# Stepwise changes to a nanobody against a nucleotidyltransferase domain-containing protein

The target is a nucleotidyltransferase domain-containing protein from Actinomycetes.

Target sequence: MERRKARVAEAAALVERVTAWAAGQPATYGLLLVGSYARNTARPESDVDFVLLTTDPDHITVTAFGTPIRLQRWGDVLEHRFRTENGLEFELNTTDPAWARRAKTDPGTRRVVTDGARVLYDPTGDLADLLSALA

Starting nanobody (VHH), numbered sequentially along the chain: DVQLQESGGGSVQAGGSLTLSCTASGLDVELSYMGWYRQAPGKERELIATIFSSGSAFYKDSVQGRFIITRDNTGDNTKSTVTLQMNRLKPEDTAVYYCNTQDIFSGPDTWGQGTRVTVSS

Co-folded model of the target and the binder:
């Protein structure tokens, strides 16, 4: 109980820090929390999963939050995986702003949202529109 | 249970200012973020501002620089008051404004009853 509560607090702090970083980047069009944390099914070993909509997906400078451990492309998404000093891992899945449109129609992309998503930063309103369309 | 109460709406001339307030109780302050949505007649509800428990705030581009969201986490870890200062109001800001709170990770959103803002030209 106490260890689970401590890990949830660490993840919440990470979510805020990643959101602040993303909002500070001129190229950011949106940030979404997905995966087990967005579904409330996370375990202490679970990573924190983000989708970052950006016009500059190849130039991500989040090393201040942790050590890079993996870079892998999955279709139109580039996964950046990091480990924080507390052992919490997170994925920043970067893609272009048109992803929000593709998520409305492409079944695989749509499932990322419909399995559970939380809007963290939405300067254009496109992510709120997406979640509304898929509700 | 989380409960929200909005206040501060009303009518104002274009160029004027209004302050909206939202008092929340029964929440986990540390794990929550709060925000304001608005819905104009015949339009979708849109997210205009959010604020984390730390006071870090983020805005939709259309209100950036005109609206200021602040948060006061008074007392214990179950209550919070969020304020939206709306400056240089335009007729297109006319809408019902809803306060919202969410646990960062899970659970249903909690919504206030809405407060009407009318900006006349």

All structures and rankings are computational predictions of the interface, and none has been tested experimentally.

## 1. Ser56Thr and Gln102Glu

The first step changes two binder residues: Ser56 in CDR2, which hydrogen-bonds to target Glu16, becomes threonine, and Gln102 in CDR3, which hydrogen-bonds to target Arg118, becomes glutamate. The variant ranks far lower, so the starting design remains the parent sequence, the best so far and the basis for the next change. No reliable complex is predicted, and this step alone cannot assign the loss to either change.

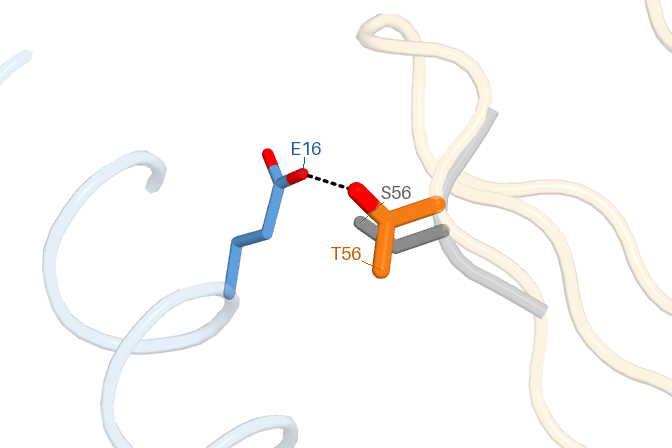
Ser56Thr beside target Glu16, with the old side chain in gray, the new one in orange and the target in blue. Here and below, any dashes link polar atoms that lie close in one sampled model; the text goes by what most predictions agree on, which may be fewer bonds.

## 2. Phe52Lys and Ser56Glu

Phe52Lys replaces a CDR2 ring lying against target helix residues Val15, Glu16 and Thr19, while Ser56Glu replaces a hydrogen-bond partner of Glu16. The pair ranks much lower and is dropped. Its placement on the target is uncertain. Lost aromatic packing and repulsion between neighboring glutamates are both plausible causes.

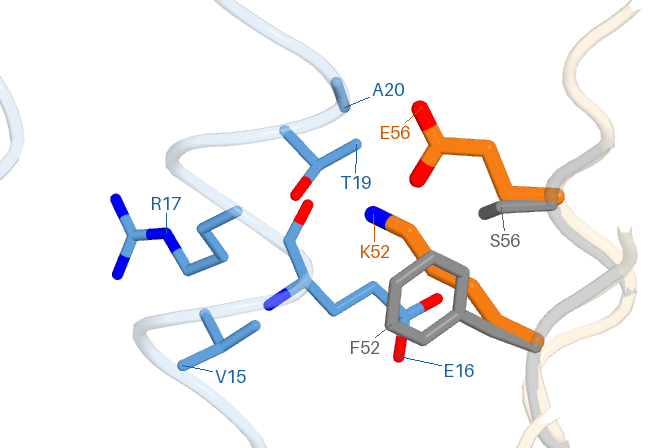
Phe52Lys and Ser56Glu superimposed on the parent pose, near target Val15, Glu16, Arg17, Thr19 and Ala20.

## 3. Gln102Glu

Gln102Glu is now made alone, turning the amide that bonds to target Arg118 into a carboxylate. It ranks far lower than the parent sequence and is not kept. Although a salt bridge might be expected, no convincing binding mode emerges, and the contacts do not explain why. This change could by itself account for step 1.

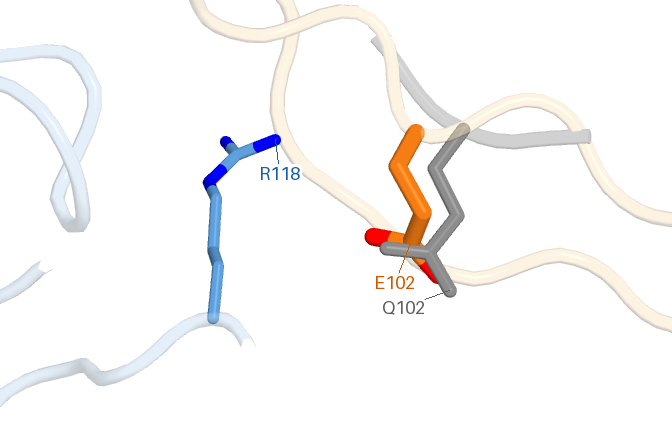
Gln102Glu beside target Arg118.

## 4. Thr50Val and Phe105Thr

Thr50Val alters a CDR2 residue that only grazes target Leu120. Phe105Thr removes a CDR3 ring nestled among target Val8, Ala11, Ala12, Val15, Leu33 and Tyr37. The result ranks much lower and is discarded. The model cannot place it reliably. Threonine is probably too small and polar for this hydrophobic pocket, though the two changes are not separated.

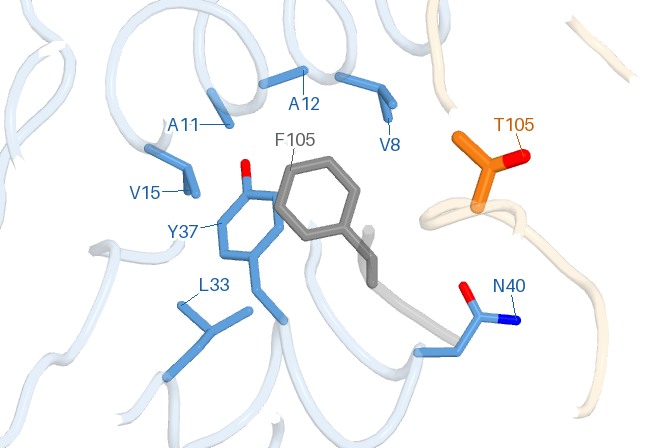
Phe105Thr overlaid on the parent pose, among target Val8, Ala11, Ala12, Val15, Leu33, Tyr37 and Asn40.

## 5. Ser106Ile

Ser106 in CDR3, whose backbone hydrogen-bonds to target Arg118, becomes isoleucine. The ranking is essentially unchanged, and the parent sequence stands. Ile106 keeps the backbone bond, while binder Gln102 loses its own bond to Arg118. A contact made through the main chain probably explains why a larger side chain is tolerated.

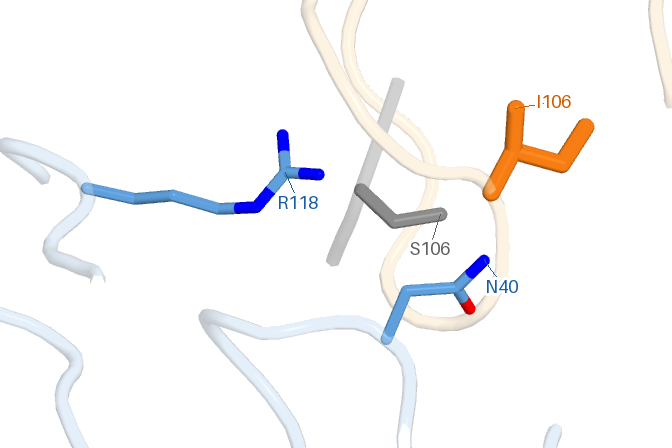
Ser106Ile with target Asn40 and Arg118.

## 6. Phe58Asp

Phe58Asp replaces the CDR2 ring that spans target Thr19, Ala20 and Ala23 on the helix and Tyr121 on a strand. This design ranks far lower and is set aside. It has no dependable predicted pose, probably because a short, charged side chain cannot cover this largely nonpolar surface.

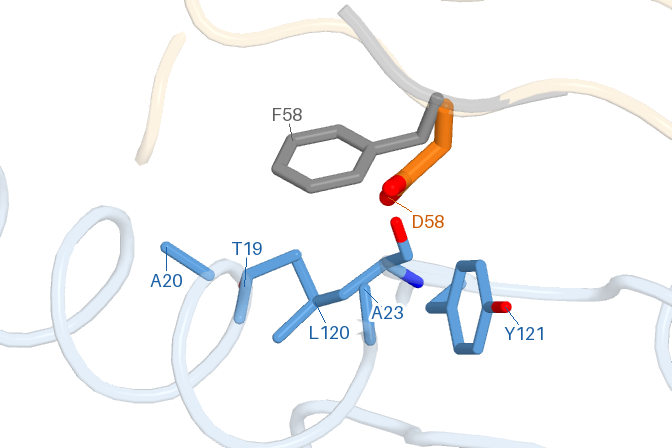
Phe58Asp superimposed on the parent pose, near target Thr19, Ala20, Ala23, Leu120 and Tyr121.

## 7. Phe52Arg

Binder Phe52, resting against target Val15, Glu16 and Thr19, is changed to arginine. Ranking much lower, the variant is not retained. No well-defined complex is predicted. Any attraction to Glu16 apparently fails to make up for the flat, nonpolar ring.

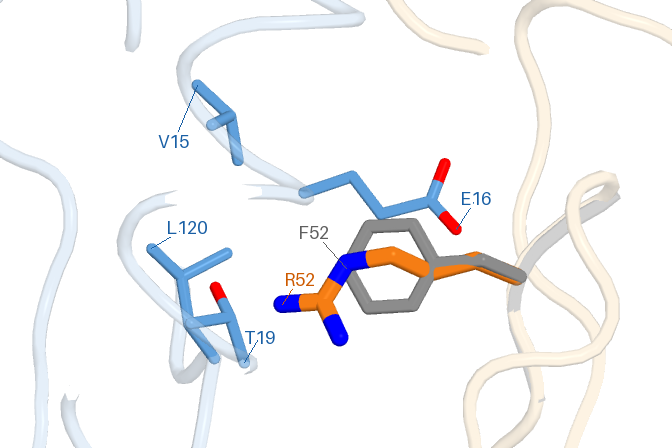
Phe52Arg overlaid on the parent pose, with target Val15, Glu16, Thr19 and Leu120.

## 8. Phe52His and Ser54Leu

Phe52His puts a smaller, more polar ring at the same helix contact, and Ser54Leu removes a CDR2 hydroxyl that bonds to target Glu16. Together they rank far lower, leaving the parent sequence in place. The binding mode is unresolved. Histidine is a plausible cause, given the other replacements of Phe52, but it is not tested alone.

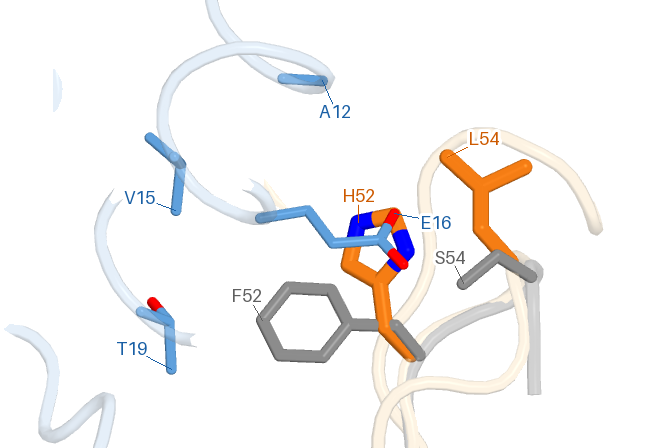
Phe52His and Ser54Leu superimposed on the parent pose, near target Ala12, Val15, Glu16 and Thr19.

## 9. Tyr33Ile and Ser54Leu

Tyr33Ile replaces a CDR1 residue that hydrogen-bonds to the backbone of target Val119 and touches Leu120. Ser54Leu again removes a hydroxyl bonded to target Glu16. The variant ranks higher and becomes the parent sequence.

Ile33 makes no consistent target contact. Leu54 lies against Glu16, and the backbones of binder Ser53, Leu54, Gly55 and Ser56 now hydrogen-bond to that glutamate. Binder Ile104 loses contact with target Ala12, and binder Asp109 loses its salt bridge to Arg118. The gain may come from the CDR2 backbone cradling the carboxylate, although neither change can be credited individually.

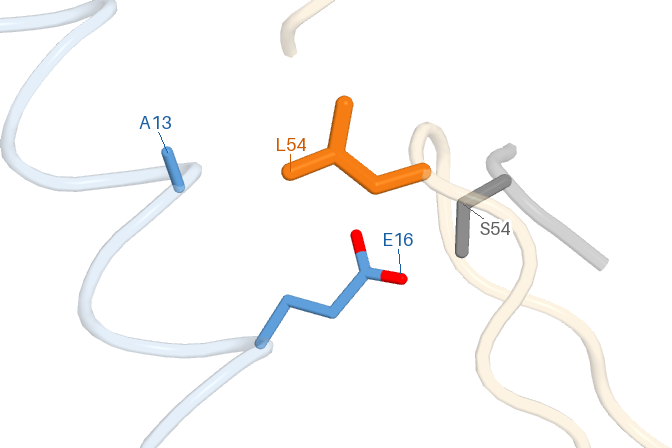
Ser54Leu with target Ala13 and Glu16.

## 10. Ser56Thr

Ser56Thr adds a methyl group to a binder residue that now touches target Glu16 and bonds to it through both backbone and hydroxyl. This step ranks higher, and the change is carried forward. Thr56 preserves those interactions and also reaches target Ala20, while binder Phe52 loses contact with Thr19 and Phe58 with Ala20. The methyl probably improves packing against the helix without sacrificing the hydroxyl.

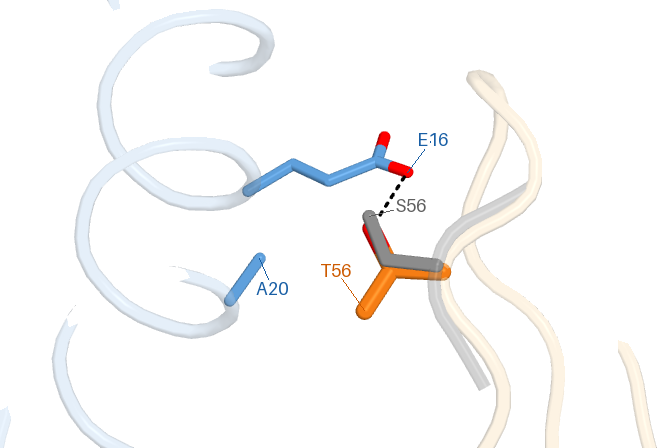
Ser56Thr with target Glu16 and Ala20.

## 11. Glu30Asp

Glu30Asp shortens an acidic CDR1 side chain that rests on target Ala9. Variant and parent sequence rank about level, so Glu30 stays. Asp30 still touches Ala9, suggesting that either length serves for this contact.

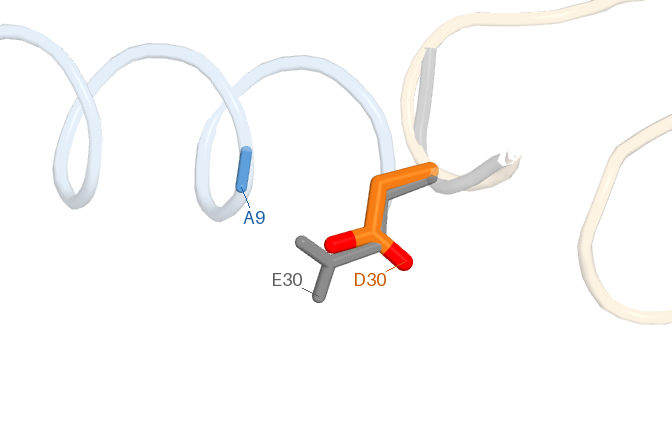
Glu30Asp beside target Ala9.

## 12. Gln102Glu and Asp103Arg

Gln102Glu and Asp103Arg alter adjacent CDR3 residues that, in the current parent sequence, only brush target Arg118. The combination ranks higher, and both changes are kept.

Glu102 forms a salt bridge with Arg118, and the backbone of Arg103 hydrogen-bonds to the same residue. Since Gln102Glu ranks far lower in step 3, its effect evidently depends on context. Replacing Asp103 may avoid two adjacent negative charges, but the changes from steps 9 and 10 could also matter.

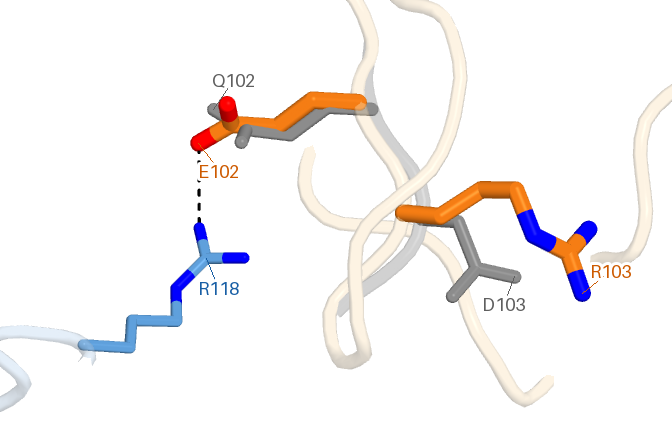
Gln102Glu and Asp103Arg beside target Arg118.

## 13. Phe58Tyr and Ser106Pro

Phe58Tyr adds a hydroxyl to the binder ring contacting target Thr19, Ala23 and Tyr121. Ser106Pro replaces a serine that now hydrogen-bonds to the backbone of target Ala38. The variant ranks much lower and is dropped. No trustworthy pose is obtained. The hydroxyl may fit poorly, or proline may remove the bond and distort CDR3 beside Phe105; this step cannot distinguish the two.

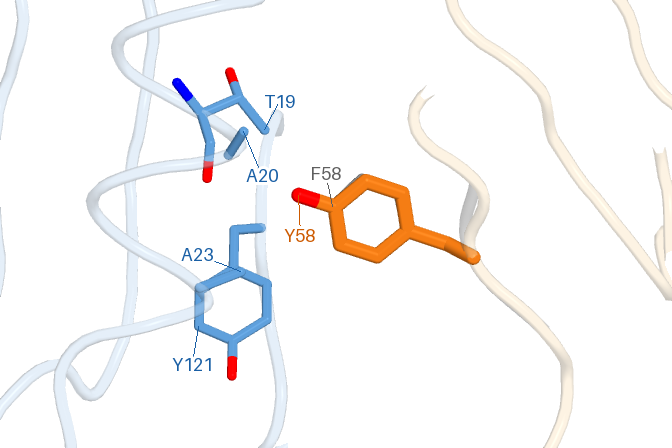
Phe58Tyr overlaid on the parent pose, near target Thr19, Ala20, Ala23 and Tyr121.

## 14. Leu54Ile

Binder Leu54, which now touches target Ala13 and Glu16 and makes a backbone bond to the latter, becomes its isomer isoleucine. The design ranks far lower, and leucine is retained. Ile54 keeps both interactions with Glu16 but no longer reaches Ala13. Branching closer to the backbone may suit this turn poorly, though the small contact difference hardly explains so large a fall.

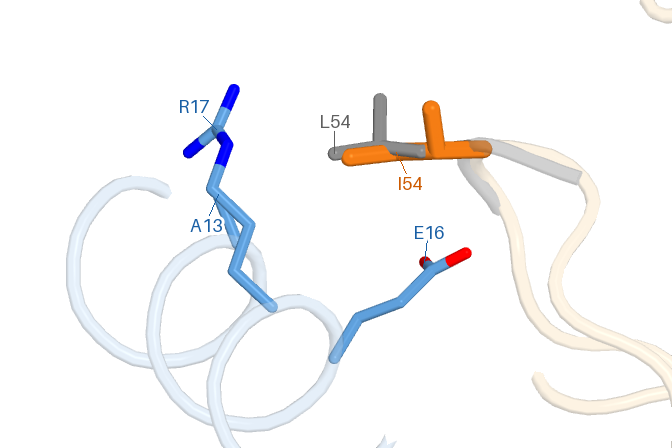
Leu54Ile with target Ala13, Glu16 and Arg17.

## 15. Thr56Leu

Thr56Leu replaces a binder residue that touches target Glu16 and Ala20 and bonds to Glu16 through backbone and hydroxyl. The ranking barely moves, and the parent sequence keeps threonine. Leu56 loses the hydroxyl bond, preserves the other contacts and adds one with target Thr19. Extra nonpolar packing may offset the missing bond.

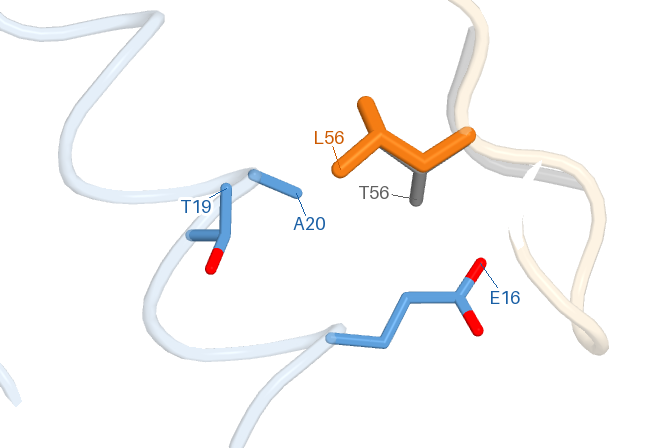
Thr56Leu with target Glu16, Thr19 and Ala20.

## 16. Phe52Glu and Phe105Trp

Phe52Glu puts an acid in place of the binder ring lying against target Glu16. Phe105Trp enlarges the residue that fills the hydrophobic pocket and whose backbone now bonds to target Asn40. This pair ranks much lower and is discarded. The prediction settles on no clear complex. Repulsion from Glu16, crowding in the pocket or both could be responsible.

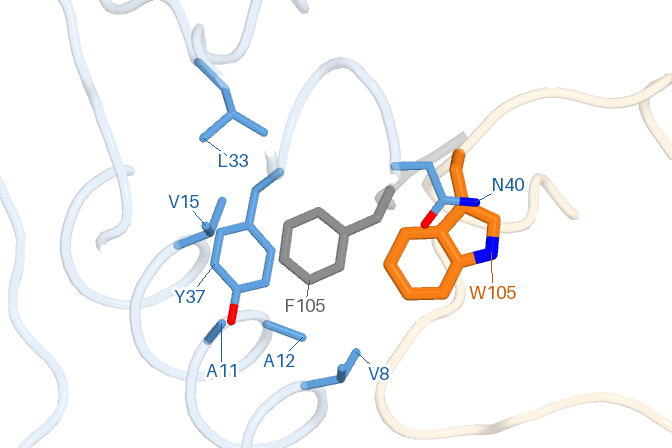
Phe105Trp superimposed on the parent pose, among target Val8, Ala11, Ala12, Val15, Leu33, Tyr37 and Asn40.

## The final design and what the predictions favor

The best design is that of step 12, carrying Tyr33Ile, Ser54Leu, Ser56Thr, Gln102Glu and Asp103Arg. It ranks far higher than the starting design, and its interface is predicted with confidence.

Final sequence: DVQLQESGGGSVQAGGSLTLSCTASGLDVELSIMGWYRQAPGKERELIATIFSLGTAFYKDSVQGRFIITRDNTGDNTKSTVTLQMNRLKPEDTAVYYCNTERIFSGPDTWGQGTRVTVSS

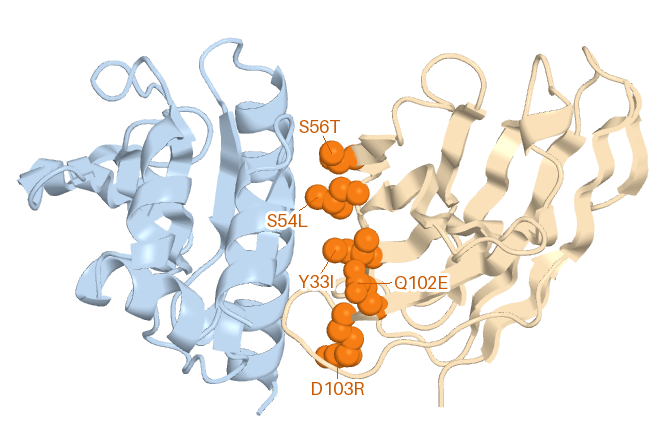
The final complex, with the target in pale blue, the binder in pale orange and side chains that differ from the start as orange spheres.

The predictions favor phenylalanine at three binder positions: 105 in the pocket lined by target Val8, Val15, Leu33 and Tyr37, 52 against Glu16, and 58 between the helix and Tyr121. Every variant altering one of them ranks far lower, although only Phe52Arg and Phe58Asp are tested alone.

Two charged target residues organize the polar contacts. Glu16 is held by the backbone of binder residues 53 to 56, with leucine favored at 54 and either threonine or leucine at 56 to reach target Ala20. Arg118 pairs with the CDR3 backbone and with Glu102, which is favored only in the later background together with Arg103.

Binder positions 30 and 106 tolerate aspartate and isoleucine, respectively, and the contacts of Tyr33 can be given up alongside Ser54Leu. The predictions argue against charged replacements for the aromatic anchors, isoleucine at 54, and adding an acid opposite Arg118 without regard to its surroundings.